# Changing a nanobody against the toxin ParE1/3/4

The target was toxin ParE1/3/4 from Desulfovibrionaceae: MAKVVLSPEAIEDILSIHQYILERDGFAQAEAILQRLENKVYSLEKLSLRGKFPDELLDFGNSKIREIQEAPWRIFYYPEKDTIFVLAVLDGRRSMADLLLERLME

The starting nanobody was: QVQLQESGGGLVQPGGSLRLSCAASGTISNSHLLGWYRQAPGKERELVASIYLDVRTSYAESVEGRFTISRDNVKNTLYLQMNSLKPEDTAMYYCRDRTTNSWGQGTQVTVSS

Modelled complex:
Amino acid sequence: MAKVVLSPEAIEDILSIHQYILERDGFAQAEAILQRLENKVYSLEKLSLRGKFPDELLDFGNSKIREIQEAPWRIFYYPEKDTIFVLAVLDGRRSMADLLLERLME
Amino acid sequence: QVQLQESGGGLVQPGGSLRLSCAASGTISNSHLLGWYRQAPGKERELVASIYLDVRTSYAESVEGRFTISRDNVKNTLYLQMNSLKPEDTAMYYCRDRTTNSWGQGTQVTVSS
């Protein structure tokens, strides 16, 4: 099984989601959402090659960044050796190519 | 891989206090999201408190004001100070590094007369 590690930026993404839901729907709902996201993120320990390549990155020659979804959130990750690095957890279907490429280069 | 080990659990009377410790086998960056969870008999494991960047803390509503999460970066240890304990706080308590999905083995806290 691969080791899954969240980048600092992905942690900030998750905490921002938690805060947004907390303000709208309260702590219990925010924690339930975070649990769903974490469960999906750590499913990558067994299923990392099942993610698709993001449509936004097709024109940029991406062969590294993959995505899985826990609707409405998209989880972006890439493998490196025996570790799966989670690069981003983002809401929406707008193009995120510049953000993803920037985070990858960091 | 860093390993986590909880200690400090035990039997305590209602209204009492306990301090749980979670020792790490190596250095964990303060950019890791760390937390304490608990699981009471017949219930699902639930988040009790989390800490990020040493100062960004979050608490379950049922423990806010009574429990305090903290860490000592020199000792590589995560703490949970539990005050004004209630029978409802009886559970197995676990520490977790949420950044790597690493869990400790748990320590039992029992609040009973």

The site was a mostly helical face of the toxin. The nanobody's Leu33 and Tyr52 covered target Ile11 and Leu15, while its Leu47 and Ala60 met Glu31 and Phe27. Binder Arg56 formed a salt bridge with target Glu12, Arg96 and Arg98 did so with Glu38, and the rest of CDR3 reached Lys3, Leu6 and Tyr42.

All structures and binding outcomes here were computed, and none was measured. Changed residues belong to the nanobody, numbered sequentially rather than by an antibody scheme. Each step was built on, and compared with, the working design, meaning the best so far.

## Step 1: Tyr59 to Ala

The ranking stayed about level, so Tyr59 remained. This CDR2 residue only grazed target Phe27 as either Tyr or Ala, suggesting that its ring contributed little. Binder Thr100 picked up a contact with target Val5, without evident benefit.

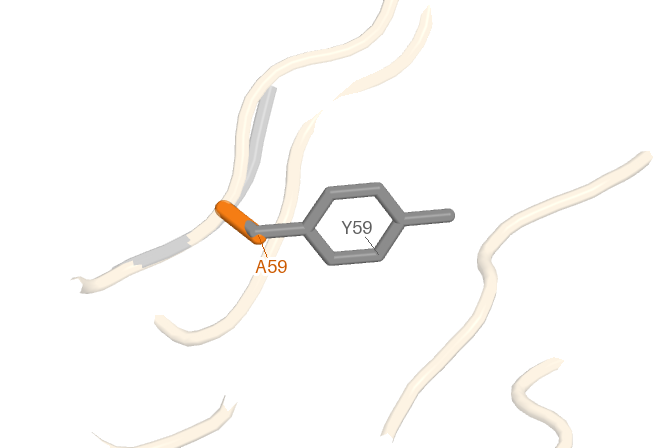
Tyr59 to Ala, with the old side chain gray and the new one orange; target residues, blue in these close-ups, are too distant to be drawn here. Here and below, any dashes link polar atoms that lie close in one sampled model; the text follows the consensus of the predictions, so the two can differ.

## Step 2: Leu33 to Tyr, Tyr52 to Asn and Arg96 to Leu

These changes brought a large predicted loss, with no reliable pose. They altered both residues covering target Ile11 and Leu15, one in CDR1 and one in CDR2, and removed a CDR3 salt bridge to Glu38. Any of them could have been responsible.

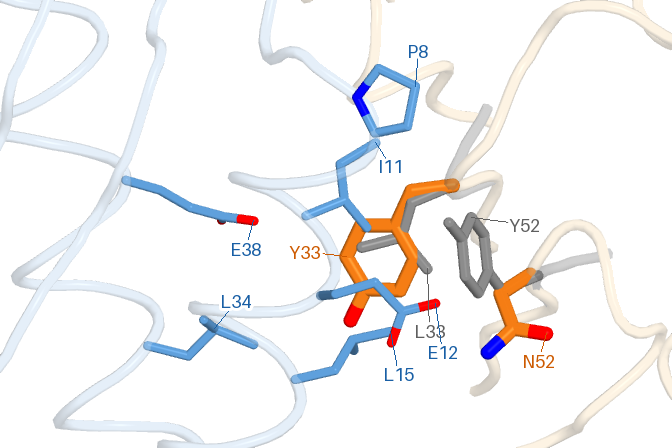
Tyr52 to Asn and Leu33 to Tyr, overlaid on the earlier pose near target Ile11, Glu12 and Leu15.

## Step 3: Ser58 to Arg and Arg98 to Lys

The pair ranked far worse, and the model could not place it confidently. Ser58 in CDR2 had skimmed target His18 and Phe27, where Arg may have been too bulky. In CDR3, Lys kept the charge that had paired with Glu38, but offered fewer hydrogen-bonding options.

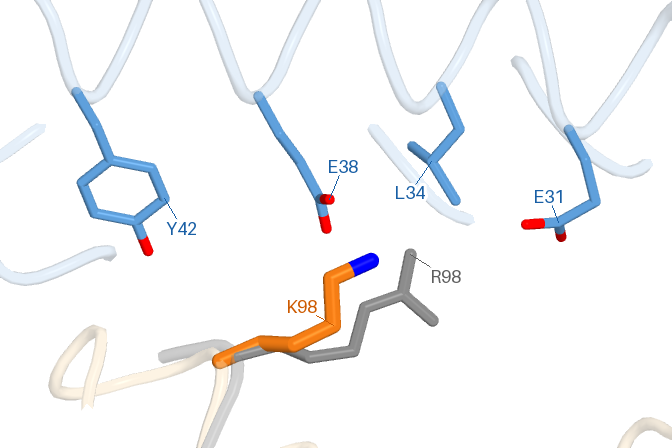
Arg98 to Lys on the earlier pose, with target Glu31, Leu34, Glu38 and Tyr42.

## Step 4: Leu33 to Ile, Tyr59 to Phe and Arg96 to Tyr

By the model, this variant was far less likely to bind, and its pose was uncertain. Since position 59 had tolerated Ala, the likelier causes were the altered branching against target Ile11 and Leu15 or the missing charge beside Glu38.

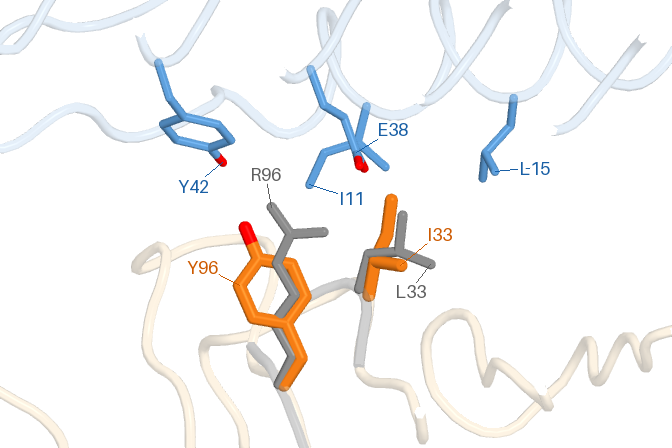
Leu33 to Ile and Arg96 to Tyr on the earlier pose, with target Ile11, Leu15, Glu38 and Tyr42.

## Step 5: His32 to Tyr, Leu34 to Met and Ser58 to Gly

This set gave a predicted gain and became the working design. In CDR1, Tyr32 packed against target Ile11, whereas His had made no lasting contact; position 34 made none before or after. Gly58 still brushed Phe27.

The pose also shifted. Binder Tyr52 stopped packing on target Ile11 and Glu12, settled against His18 and Phe27, and hydrogen-bonded to Glu31, while Arg56 lost its salt bridge. No single change could be credited.

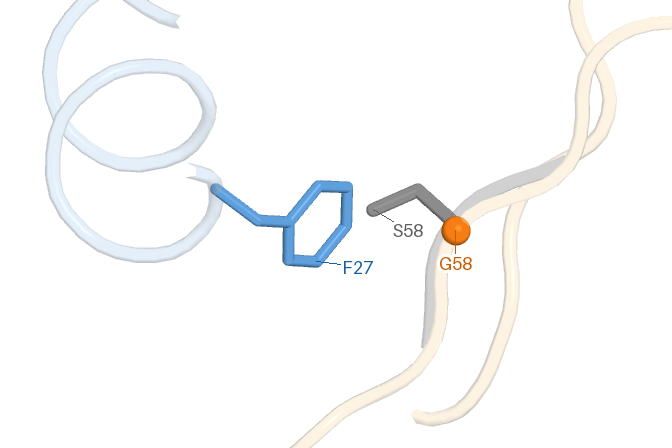
Ser58 to Gly beside target Phe27, with the old binder overlaid on the new pose.

## Step 6: Leu33 to Ile and Asn101 to His

A large predicted loss followed, without a dependable pose. Leu33 had rested on target Leu15, and Asn101 in CDR3 on Tyr42. Ile branches closer to the backbone and His is bulkier than Asn, so either might have spoiled the fit.

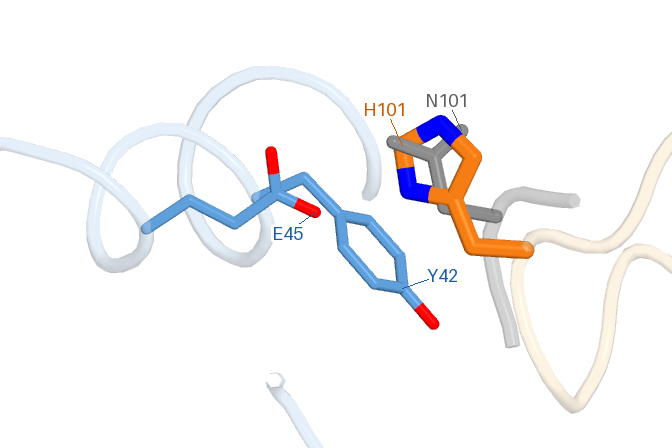
Asn101 to His, with target Tyr42 and Glu45.

## Step 7: Tyr32 to Arg

The variant ranked better and was carried forward. Position 32 traded packing on target Ile11 for a salt bridge with Glu12, which had lost its Arg56 partner in step 5. A long, positive side chain plausibly suited this glutamate-rich face.

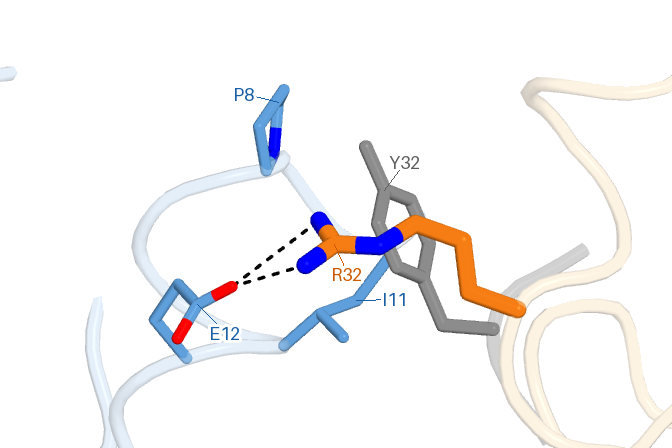
Tyr32 to Arg, with target Pro8, Ile11 and Glu12.

## Step 8: Ser31 to Glu

This one change made binding far less likely, by the model. Ser31 in CDR1 had no stable contact, and Glu only grazed target Ile11, but neighboring Arg32 lost its bridge to Glu12. The new acid may have competed for that arginine.

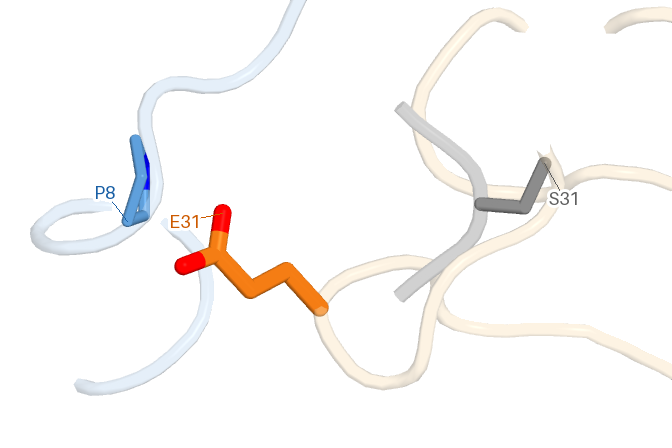
Ser31 to Glu near target Pro8, with the old binder placed on the new pose.

## Step 9: Arg32 to Pro, Tyr52 to Val and Asn101 to His

The three together ranked far worse. Pro32 packed on target Ile11 and Leu15 but gave up the salt bridge. Val52 hardly reached Leu15 and His18, losing Tyr's packing on Phe27 and its hydrogen bonds to His18 and Glu31. His101 kept the Tyr42 contact, so the first two changes seemed the likelier causes.

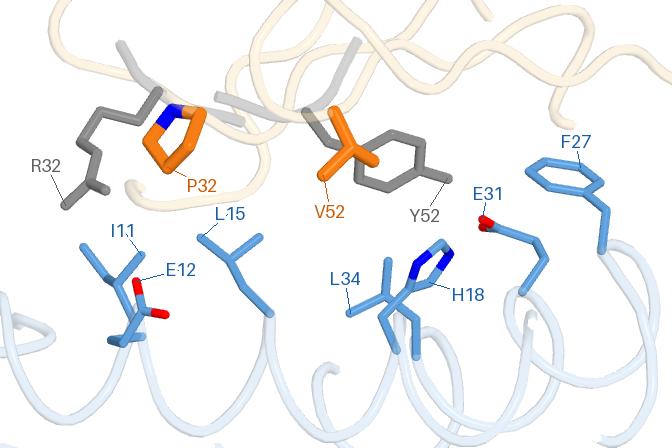
Tyr52 to Val and Arg32 to Pro, with target Ile11, Glu12, Leu15, His18, Phe27 and Glu31.

## Step 10: Arg96 to Met and Arg98 to Asp

The result was a predicted loss. Met96 made no lasting contact, and Asp98 exchanged salt bridges with target Glu31 and Glu38 for hydrogen bonds to Gln35 and Asn39. The pose moved, taking binder Arg32 from Glu12 to Glu38 and Leu33 off Leu15. Making CDR3 more negative probably suited this acidic helix poorly.

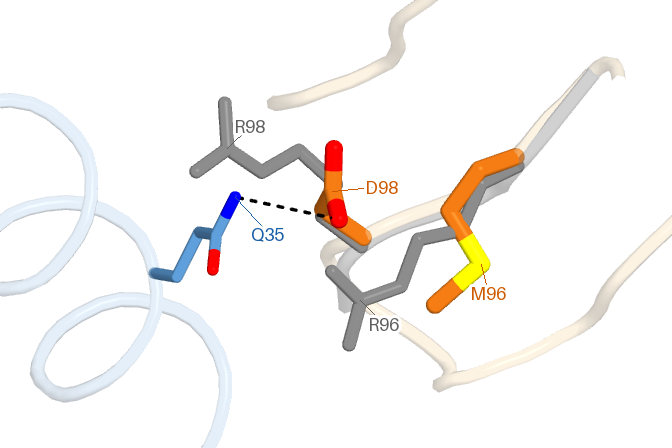
Arg98 to Asp and Arg96 to Met, with target Gln35 and the old binder overlaid on the new pose.

## Step 11: Ser31 to Glu and Arg32 to Tyr

There was no clear predicted gain or loss, and the working design stood. Binder Glu31 skimmed target Pro8 and Ile11, while Tyr32 held no steady contact. The harm in step 8 thus seemed to depend on having Arg next door, though the contacts did not explain how this pair kept level without the salt bridge.

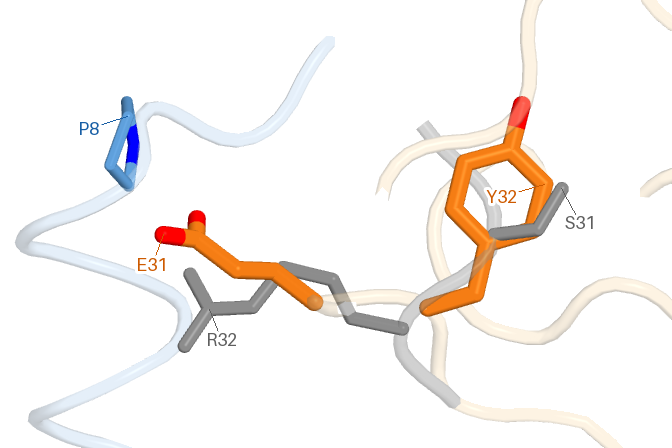
Ser31 to Glu and Arg32 to Tyr near target Pro8, with the old binder placed on the new pose.

## Step 12: Tyr52 to Glu

Glu ranked worse. It kept the packing on target Leu15 but lost His18, Phe27 and Glu31. Binder Leu53 also left Leu15, although Arg32 gained contacts there and at Ile11. An acid was presumably a poor substitute for a ring on a largely nonpolar patch bordered by target Glu31.

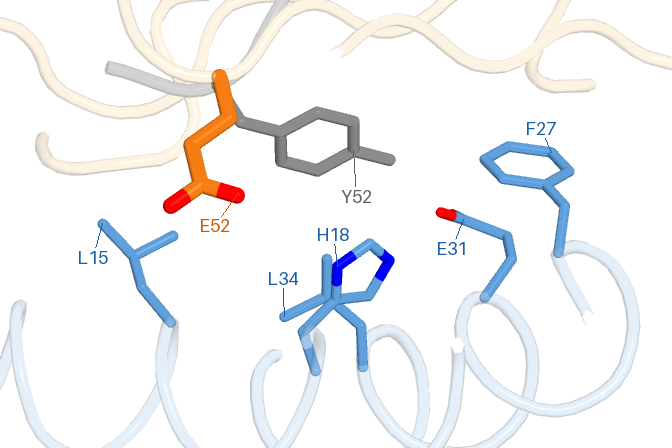
Tyr52 to Glu, with target Leu15, His18, Phe27, Glu31 and Leu34.

## Step 13: Tyr59 to Phe

By the model, binding was about as likely as before, and Tyr stayed. Both rings only brushed target Phe27. Binder Arg32 lost its bridge to Glu12 at no clear cost, so that bridge alone probably did not explain steps 7 and 8.

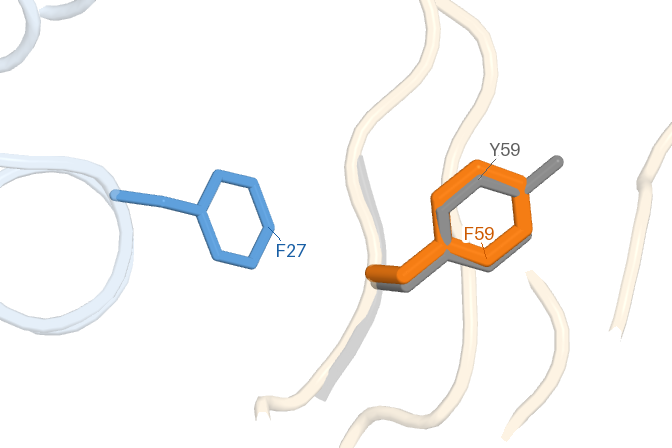
Tyr59 to Phe beside target Phe27.

## Step 14: Tyr59 to Trp and Asn101 to Trp

The two tryptophans produced a large predicted loss and no trustworthy pose. Position 59 had been peripheral, so crowding where Asn101 met target Tyr42 was a reasonable suspect, although neither Trp was tried alone.

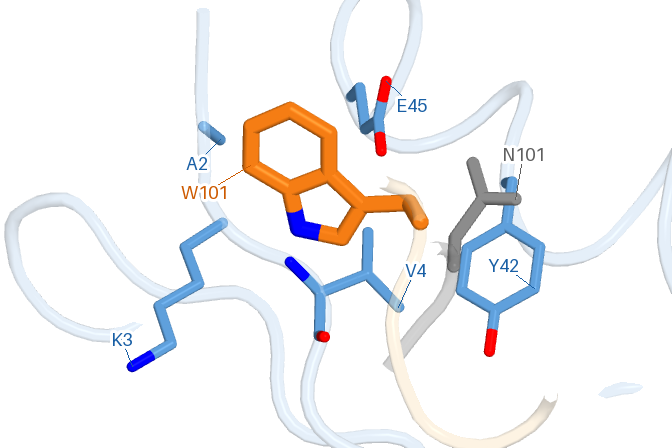
Asn101 to Trp on the earlier pose, with target Ala2, Lys3, Val4, Tyr42 and Glu45.

## Step 15: Tyr52 to Leu, Gly58 to Pro and Arg96 to Leu

This combination ranked far worse, and its placement was unresolved. It removed the ring lying on target Leu15, His18 and Phe27, along with a charge facing Glu38. Pro may also have distorted the CDR2 backbone near Phe27.

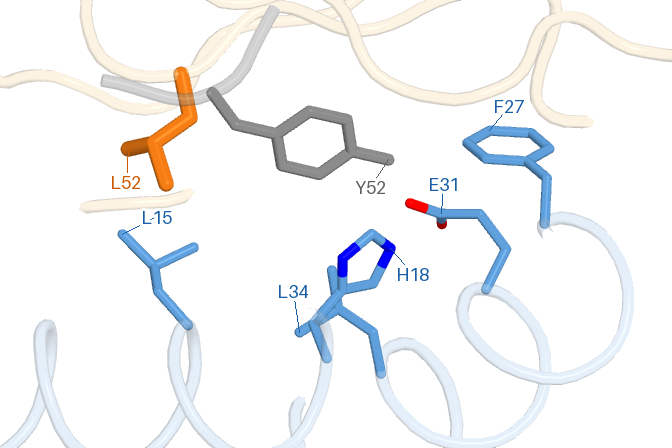
Tyr52 to Leu on the earlier pose, with target Leu15, His18, Phe27, Glu31 and Leu34.

## Step 16: Tyr52 to Ser, Gly58 to Asp and Thr99 to Gln

The model found this variant far less likely to bind and gave no firm pose. Ser was probably too small to cover Tyr52's patch, and Asp58 may have brought a negative charge near target Glu31. Gln also lengthened a CDR3 side chain that had packed on Ile11.

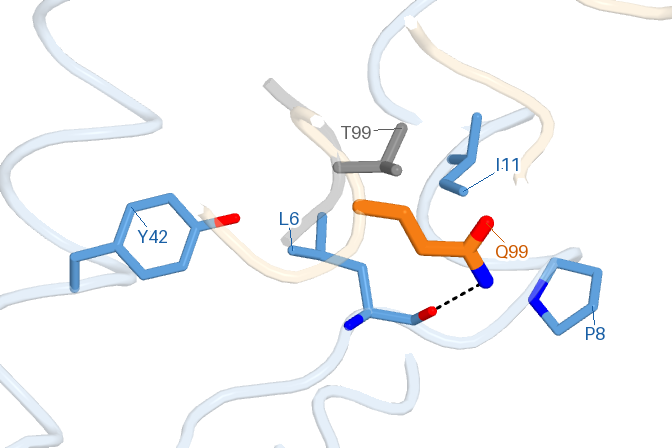
Thr99 to Gln, with target Leu6, Pro8, Ile11 and Tyr42.

## Step 17: Tyr52 to Phe and Gly58 to Ser

The pair delivered a predicted gain and became the working design. In a shifted pose, Phe52 lacked Tyr's hydrogen bonds and packed against target Ile14, Leu15 and Leu34. The restored Ser58 packed on Phe27 and hydrogen-bonded to Glu31. Binder Arg32 moved from Glu12 to Leu6 and Glu38, while Leu33 and Leu53 left Leu15.

Losing the hydroxyl may have let the ring sit in more hydrophobic surroundings while Ser served Glu31, but the two changes were not separated.

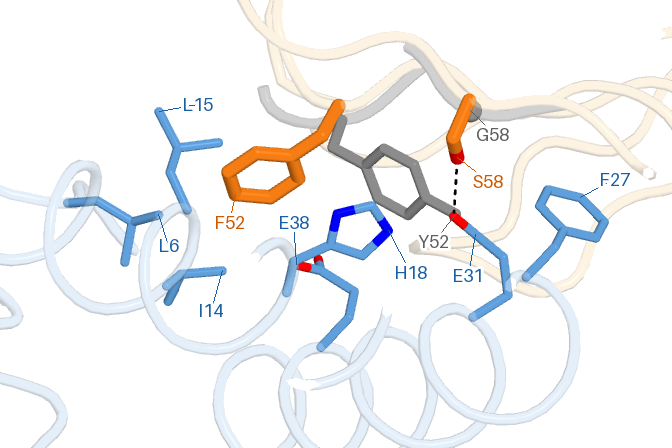
Tyr52 to Phe and Gly58 to Ser, with target Ile14, Leu15, Phe27 and Glu31 and the old binder overlaid on the new pose.

## Step 18: Ser50 to Val and Ser58 to Asn

These changes ranked far worse, leaving no convincing pose, and were dropped. Both CDR2 serines had hydrogen-bonded to target Glu31. Val could not do so, and the larger Asn may have fitted badly beside Phe27.

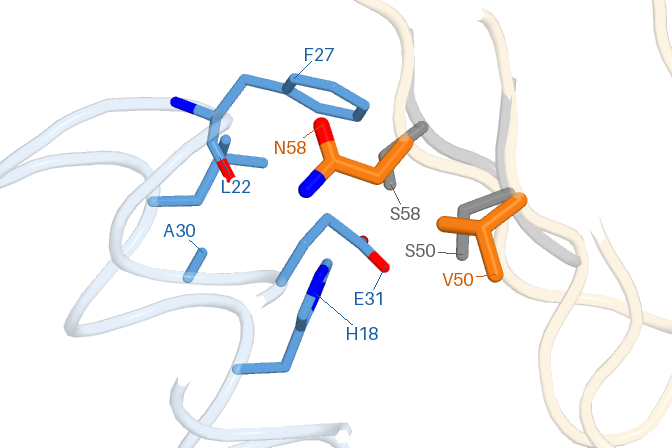
Ser58 to Asn and Ser50 to Val on the earlier pose, with target His18, Leu22, Phe27, Ala30 and Glu31.

## The final design

The best design came from step 17: QVQLQESGGGLVQPGGSLRLSCAASGTISNSRLMGWYRQAPGKERELVASIFLDVRTSYAESVEGRFTISRDNVKNTLYLQMNSLKPEDTAMYYCRDRTTNSWGQGTQVTVSS

It differed from the start by His32 to Arg, Leu34 to Met and Tyr52 to Phe. It ranked far better than the starting nanobody, and its interface was predicted with confidence.

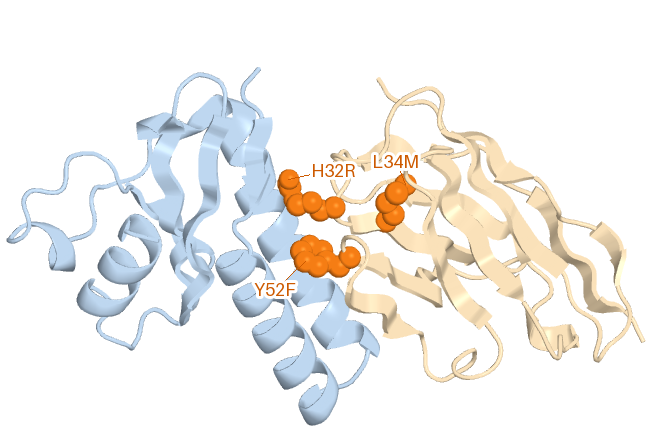
The final complex, with the target pale blue, the binder pale orange and the side chains that differ from the start as orange spheres.

## What this target wants from a binder

The predictions favored hydrophobic cover for the target's nonpolar patch. Binder Phe52 lay on Ile14, Leu15 and Leu34, supported by Leu53 on Ile11, Val55 and Arg56 on Leu15, Leu33 on Leu34, and Leu47 and Ala60 on Phe27. Every variant without an aromatic ring at 52 ranked worse, though only Glu was tried alone.

They also favored positive charges and small hydrogen-bond donors facing the acids. Target Glu38 took binder Arg32 and Thr99, while target Glu31 took Arg98, Ser50 and Ser58. Thr99 and Thr100 covered target Tyr42.

By the model, the changes to avoid were an acid at binder position 52 or at 31 beside Arg32. Replacing Leu33, Arg96, Arg98 or Asn101, or going larger than Ser at 58, also accompanied predicted losses, but always alongside other changes. Position 59 accepted Ala or Phe and offered no predicted gain.